# Swap by swap: an antibody Fv against a FeoC-like regulator

The target was a FeoC-like transcriptional regulator from Kushneria.

Target sequence: MQSLDSLELAILTRLLNTGRHQRVYVKAIEFGVPDVEFTRAIRYLYKRGLIDAIWQEKATCRPLCRLFRRPCFDCCCGRITEHGLNVVMAG

Starting Fv, with its heavy chain (HC) and light chain (LC) each numbered sequentially: VH: QVQLQESGPGLVKPSQTLSLTCSFSGFSSSTSNMDVGWIRQPSGKGLEWLAHIIAGIVIRYNPSLKSRLTISKDTSKNQVSLKITSVTAADTAVYFCARININRWSLYSWGQGTLVTVSS VL: DIQMTQSTSSLSASVGDRVTITCRASQSIRNRLNWYQQKPGKAVKLLIYWASTLQSGVPSRFSGSGSGTDYTLTISSLQQEDFATYFCQQRYRTPWTFGQGTKLEIK

All structures and binding outcomes here are predictions, with no experiment behind them.

## 1. HC R104N

HC R104, in CDR-H3, rested against target F31. The binder was modified through R104N, and its predicted affinity fell. The variant could not be placed reliably on the target, so the cause was uncertain, though arginine's reach or charge may have mattered.

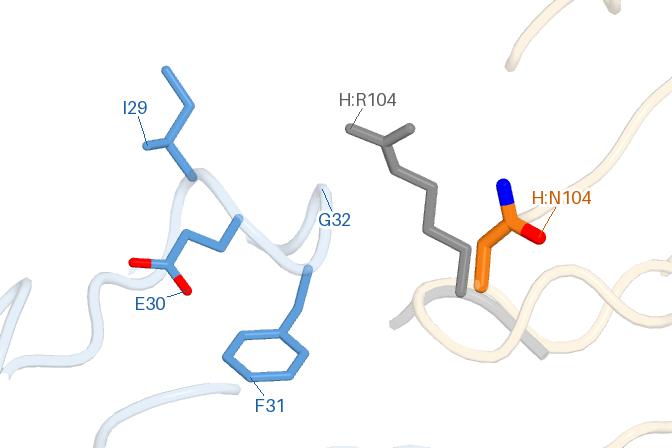
HC R104N near target E30 and F31, with the old side chain gray, the new one orange and target residues blue. In every panel, a dashed line is a polar contact in that particular model; the text counts only contacts that most of the models share.

## 2. HC W105R

HC W105 lay against target S6, L9 and A10 and hydrogen-bonded to the S6 backbone. Once W105R was introduced, the Fv became a far weaker predicted binder. No dependable binding geometry emerged, but burying a charge against this largely nonpolar patch of helix would probably be costly.

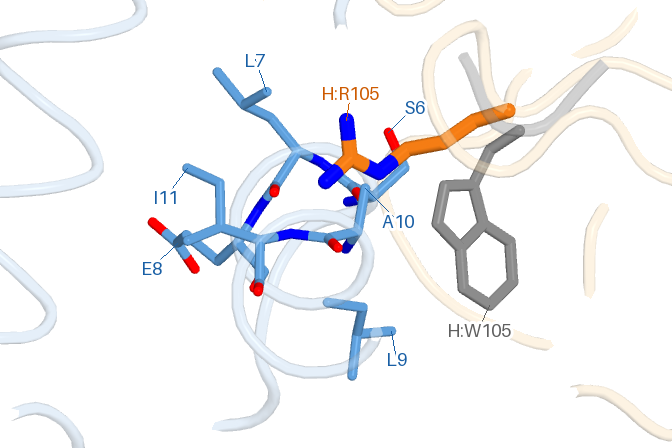
HC W105R, overlaid on the parent's pose, near target S6, L9 and A10.

## 3. HC N103D + HC R104K

Both original residues touched target F31. The double variant's modelled grip was no tighter or looser than before, and the parent sequence stayed. HC D103 kept the F31 contact and formed a salt bridge with target R14, while HC K104 hydrogen-bonded to the target E30 backbone. These bonds may only have repaid the cost of stripping water from charged groups.

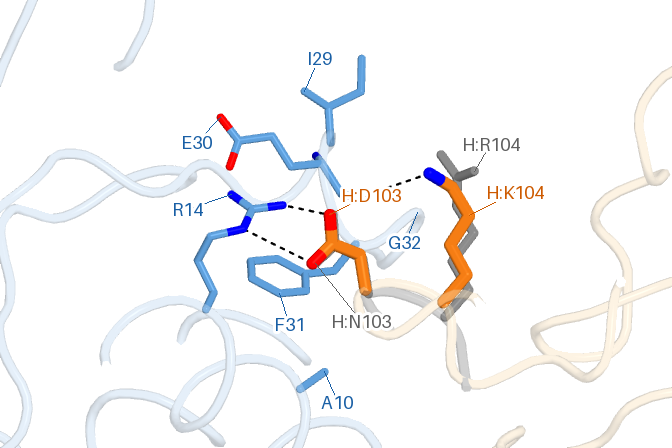
HC N103D + HC R104K near target R14, E30 and F31.

## 4. LC R30Y + LC R32N

In CDR-L1, both arginines formed salt bridges with target E37. LC R32 also paired with target D5, while LC R30 lay against the like-charged target R40. Compared with the parent sequence, the variant was predicted to be weaker. Its placement was uncertain, but removing two positive charges beside acidic residues was a plausible cause.

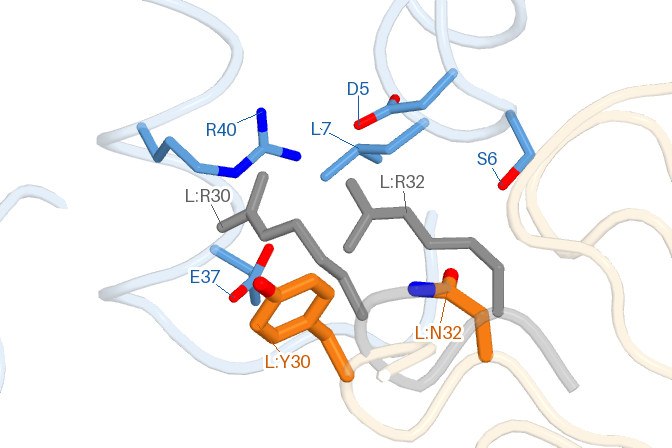
LC R30Y + LC R32N near target D5, E37 and R40.

## 5. HC R60D + LC W50Y

HC R60, in CDR-H2, touched target G91 and hydrogen-bonded to the V88 backbone. LC W50, in CDR-L2, covered target L7 and V33 and bonded to the F31 backbone. With both swaps, computed affinity dropped, and there was no trustworthy pose to inspect. A smaller ring or an acid facing backbone carbonyls could each have been responsible.

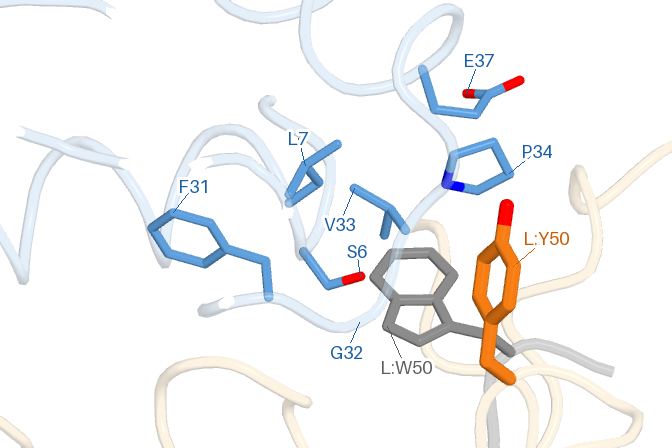
LC W50Y near target L7, F31 and V33.

## 6. LC R32Y

This swap replaced the arginine bridging target D5 and E37. Once it was in place, the Fv became a tighter predicted binder, and the variant became the parent sequence. LC Y32 pressed against target L7 and E37 and hydrogen-bonded to E37 and R40, suggesting that the site suited a ring with a polar tip. Elsewhere, HC K66 gained a bond to the target G91 backbone.

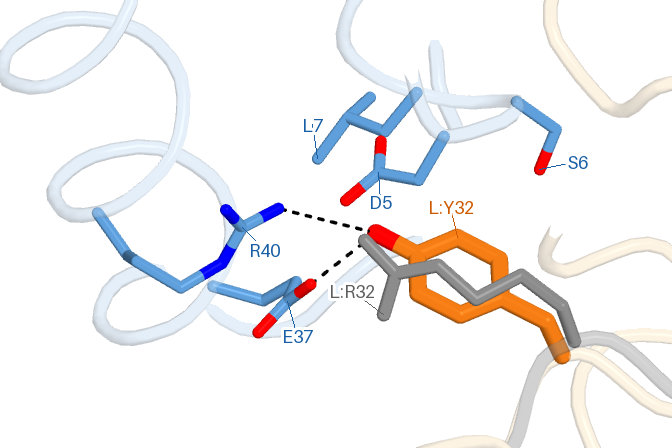
LC R32Y near target D5, L7, E37 and R40.

## 7. LC Y32W

LC Y32 combined contact with target L7 and hydrogen bonds to E37 and R40. The Y32W variant's predicted grip was looser. Tryptophan touched target S6, L7 and V33 but made neither bond, and the HC K66 bond also disappeared. A larger ring apparently could not make up for the missing hydroxyl.

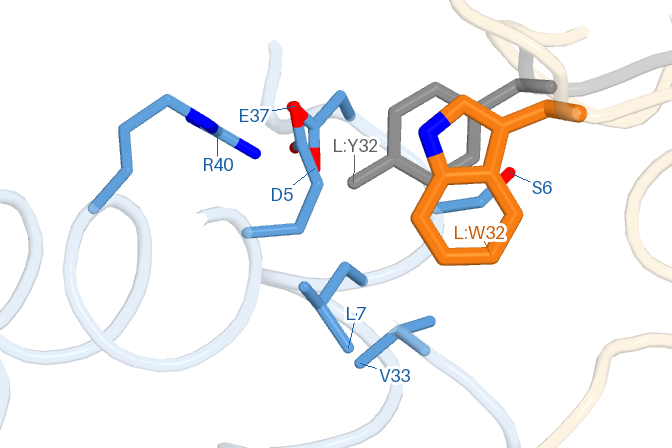
LC Y32W near target S6, L7, V33 and E37.

## 8. LC Y32T

The same tyrosine, spanning target L7, E37 and R40, was next swapped for threonine. Against the parent sequence, modelled binding was weaker. LC T32 only grazed target S6. Threonine also has a hydroxyl, but its side chain was probably too short to reach tyrosine's partners.

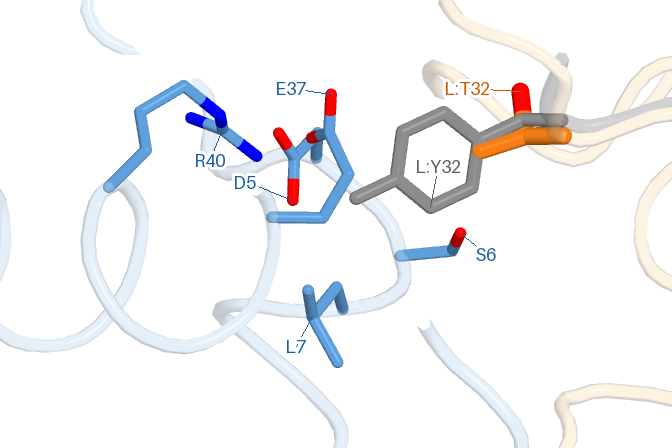
LC Y32T near target S6, L7, E37 and R40.

## 9. LC R93K

LC R93, in CDR-L3, hydrogen-bonded to the backbone and side chain of target S3. The binder was altered through R93K, and its predicted affinity held steady, so the swap was not kept. LC K93 leaned on target D5 instead, and the HC K66 bond to target G91 was lost. Those hydrogen bonds near the target's ends seemed to contribute little.

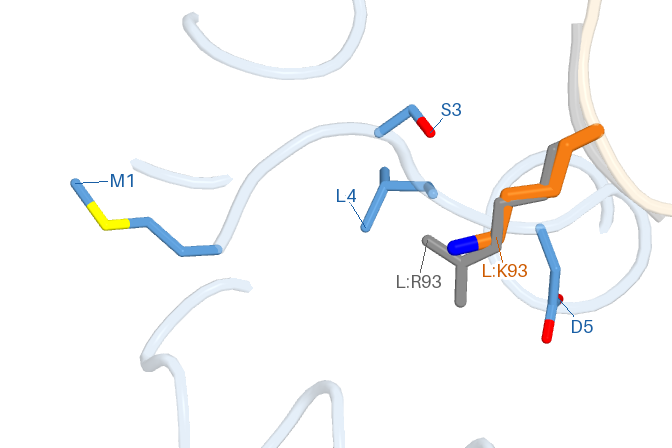
LC R93K near target S3, L4 and D5.

## 10. HC R60H + HC W105M

In the current parent, HC R60 touched target G91 and bonded to the backbones of V87, V88 and A90. HC W105 covered target S6, L9 and A10. Once both swaps were introduced, the Fv was predicted to bind more tightly, and both were carried forward.

HC H60 kept the V88 bond and G91 contact and reached target L9. HC M105 covered the same patch as tryptophan, without its bond to the S6 backbone. HC I54 also gained contact with target L9, and HC V58 with target M89. Closer nonpolar packing was a likely explanation, though neither swap was tested alone.

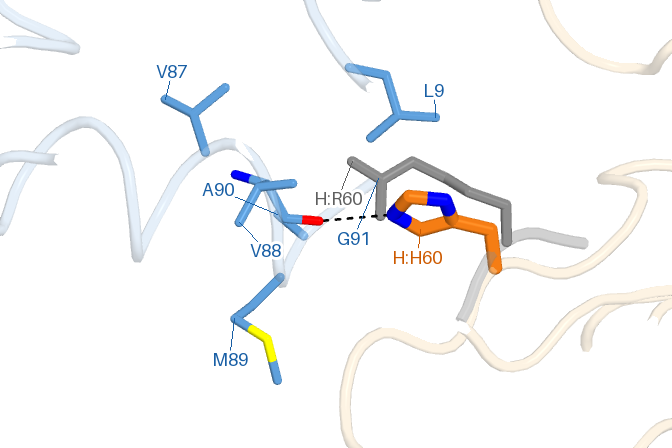
HC R60H near target L9, V88 and G91.

## 11. HC V58T + LC Y32T

HC V58 sat against target V88 and M89, while LC Y32 engaged target L7, E37 and R40. This variant's computed grip was far looser. HC T58 retained only V88, LC T32 merely brushed target S6, and LC W96 lost its S6 contact. Y32T had already hurt in an earlier parent, and a polar group on the hydrophobic patch may have added to the damage.

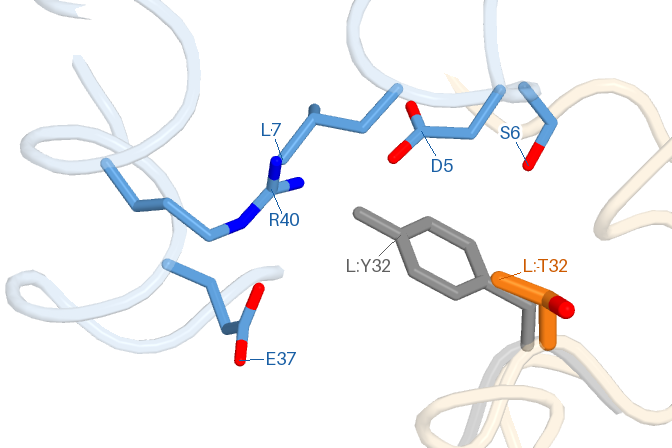
LC Y32T near target S6, L7 and E37.

## 12. LC Y32R

This swap restored the starting arginine where tyrosine met target L7, E37 and R40. Set against the parent sequence, it was predicted to be about equivalent, and tyrosine stayed. LC R32 regained its salt bridges with target D5 and E37. Tyrosine's earlier advantage may have depended on the heavy-chain background, but the contacts did not explain the difference.

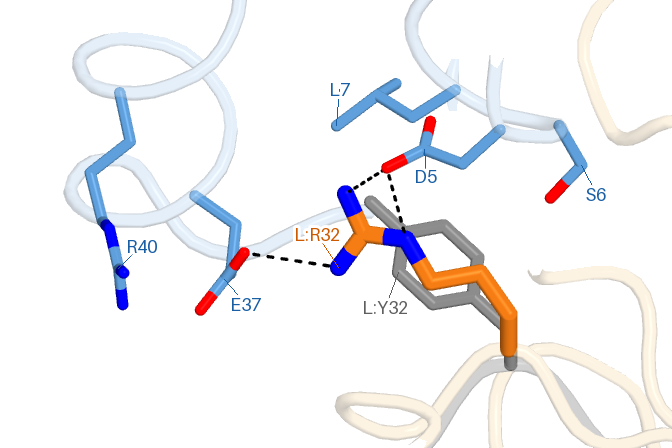
LC Y32R near target D5, E37 and R40.

## 13. LC R30W

LC R30 paired with target E37 while sitting close to the positive target R40. With R30W, the binder's expected affinity fell. Tryptophan found no lasting contact, and LC Y32 lost its hold on E37 while gaining contact with target S6. The salt bridge was probably worth more than any relief from charge repulsion.

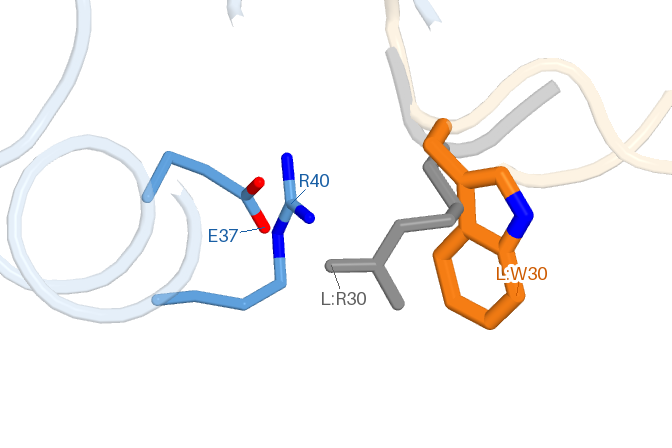
LC R30W near target E37 and R40.

## 14. HC M105P

HC M105 lay across target S6, L9 and A10. Once proline replaced it, the Fv was modelled as neither tighter nor weaker, and methionine stayed. HC P105 touched only S6. HC I102 picked up target A10 and HC R104 bonded to the target I29 backbone, while HC I54 lost target T13 and HC N103 lost target E30. The gains and losses may have cancelled.

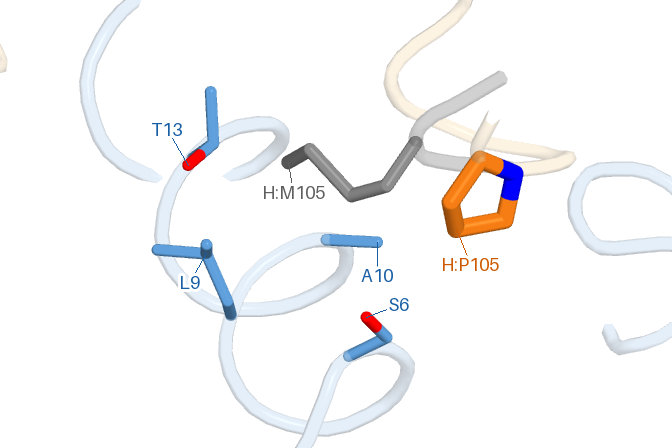
HC M105P near target S6, L9 and A10.

## 15. HC M105V

Valine was next to replace the methionine on target S6, L9 and A10. The variant's predicted grip was essentially unchanged, and it was not adopted. HC V105 kept S6 and A10, and LC Y32 gained a hydrogen bond to target D5. HC position 105 appeared to accept nonpolar side chains of several sizes.

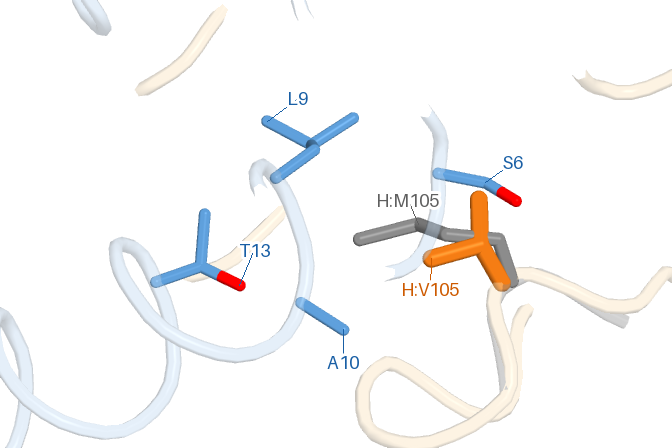
HC M105V near target S6, L9 and A10.

## 16. LC R91N

LC R91, in CDR-L3, touched target S6 and hydrogen-bonded to it through both backbone and side chain. Versus the parent sequence, R91N was predicted to be stronger, and it became the new parent.

LC N91 stayed against S6, trading the side-chain bond for one between the two backbones. LC Y32 gained contact with S6 as LC W96 lost it. The smaller, neutral residue may have let the loop settle against the start of the target helix.

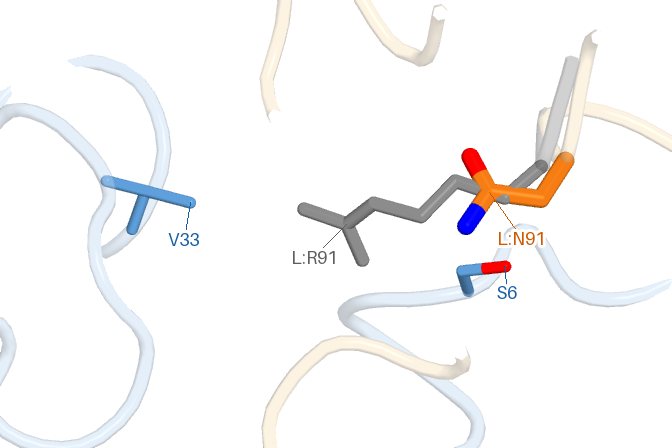
LC R91N near target S6 and V33.

## 17. LC Y32R + LC N91D

LC Y32 now contacted target D5, S6, L7, E37 and R40, and LC N91 held S6. The binder was changed at both positions, and its computed affinity declined. LC R32 bonded to S6 and touched L7 but formed no salt bridges. LC D91 remained on S6 without the backbone-to-backbone bond. The new acid may have been unwelcome near target D5, although the two swaps' effects could not be separated.

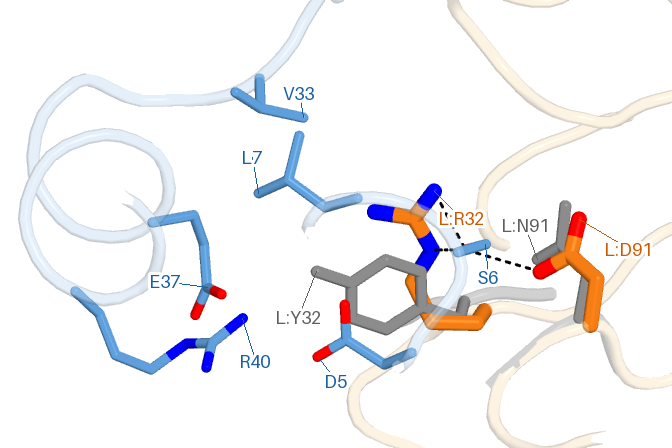
LC Y32R + LC N91D near target D5, S6, L7 and E37.

## 18. HC I102N + LC R93Y

HC I102 only skimmed target A10, T13 and N17, as LC R93 did target S3, L4 and D5. Once both swaps were made, predicted binding was neither tighter nor weaker, and the parent sequence stayed. HC N102 remained marginal, while LC Y93 settled onto S3, L4 and D5. That gain was perhaps offset as HC I57 lost target M89 and LC N91 lost its backbone-to-backbone bond with target S6.

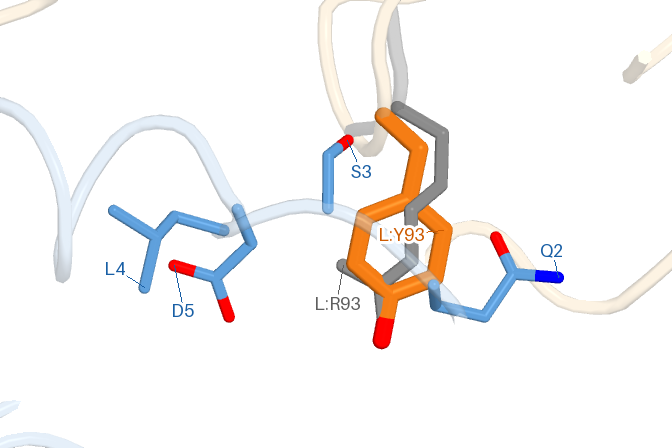
LC R93Y near target S3, L4 and D5.

## What the predictions favor

The best design was variant 16, carrying HC R60H + HC W105M + LC R32Y + LC R91N. It was predicted to bind far better than the start, with a confidently modelled interface.

Final sequence: VH: QVQLQESGPGLVKPSQTLSLTCSFSGFSSSTSNMDVGWIRQPSGKGLEWLAHIIAGIVIHYNPSLKSRLTISKDTSKNQVSLKITSVTAADTAVYFCARININRMSLYSWGQGTLVTVSS VL: DIQMTQSTSSLSASVGDRVTITCRASQSIRNYLNWYQQKPGKAVKLLIYWASTLQSGVPSRFSGSGSGTDYTLTISSLQQEDFATYFCQQNYRTPWTFGQGTKLEIK

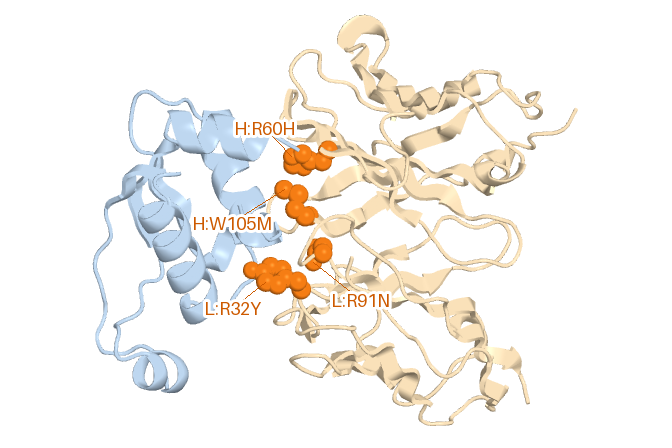
The final complex, with the target pale blue, the binder pale orange and side chains that differ from the start as orange spheres.

On the heavy chain, the predictions favor nonpolar cover for target L9, T13, L16, V88 and M89, supplied by HC I54, I57 and V58. HC H60 and M105 helped as a pair, and valine or proline could stand in at 105. Near target E30 and F31, HC N103 provides contact, and a long, positive residue seems preferable at HC 104.

On the light chain, they favor arginine at LC 30 for target E37. LC 32 needs reach and a polar tip for target D5 and E37, which tyrosine offered and arginine matched in one background. Neutral asparagine at LC 91 suits target S6, and the large ring of LC W50 covers target V33 and P34. LC 93 and HC 102 look more permissive.

The choices to avoid are arginine at HC 105, asparagine at HC 104, tryptophan at LC 30, and threonine or tryptophan at LC 32. Acids at HC 60 or LC 91, threonine at HC 58 and tyrosine at LC 50 also deserve caution, though each lowered predicted binding in a variant that carried a second swap.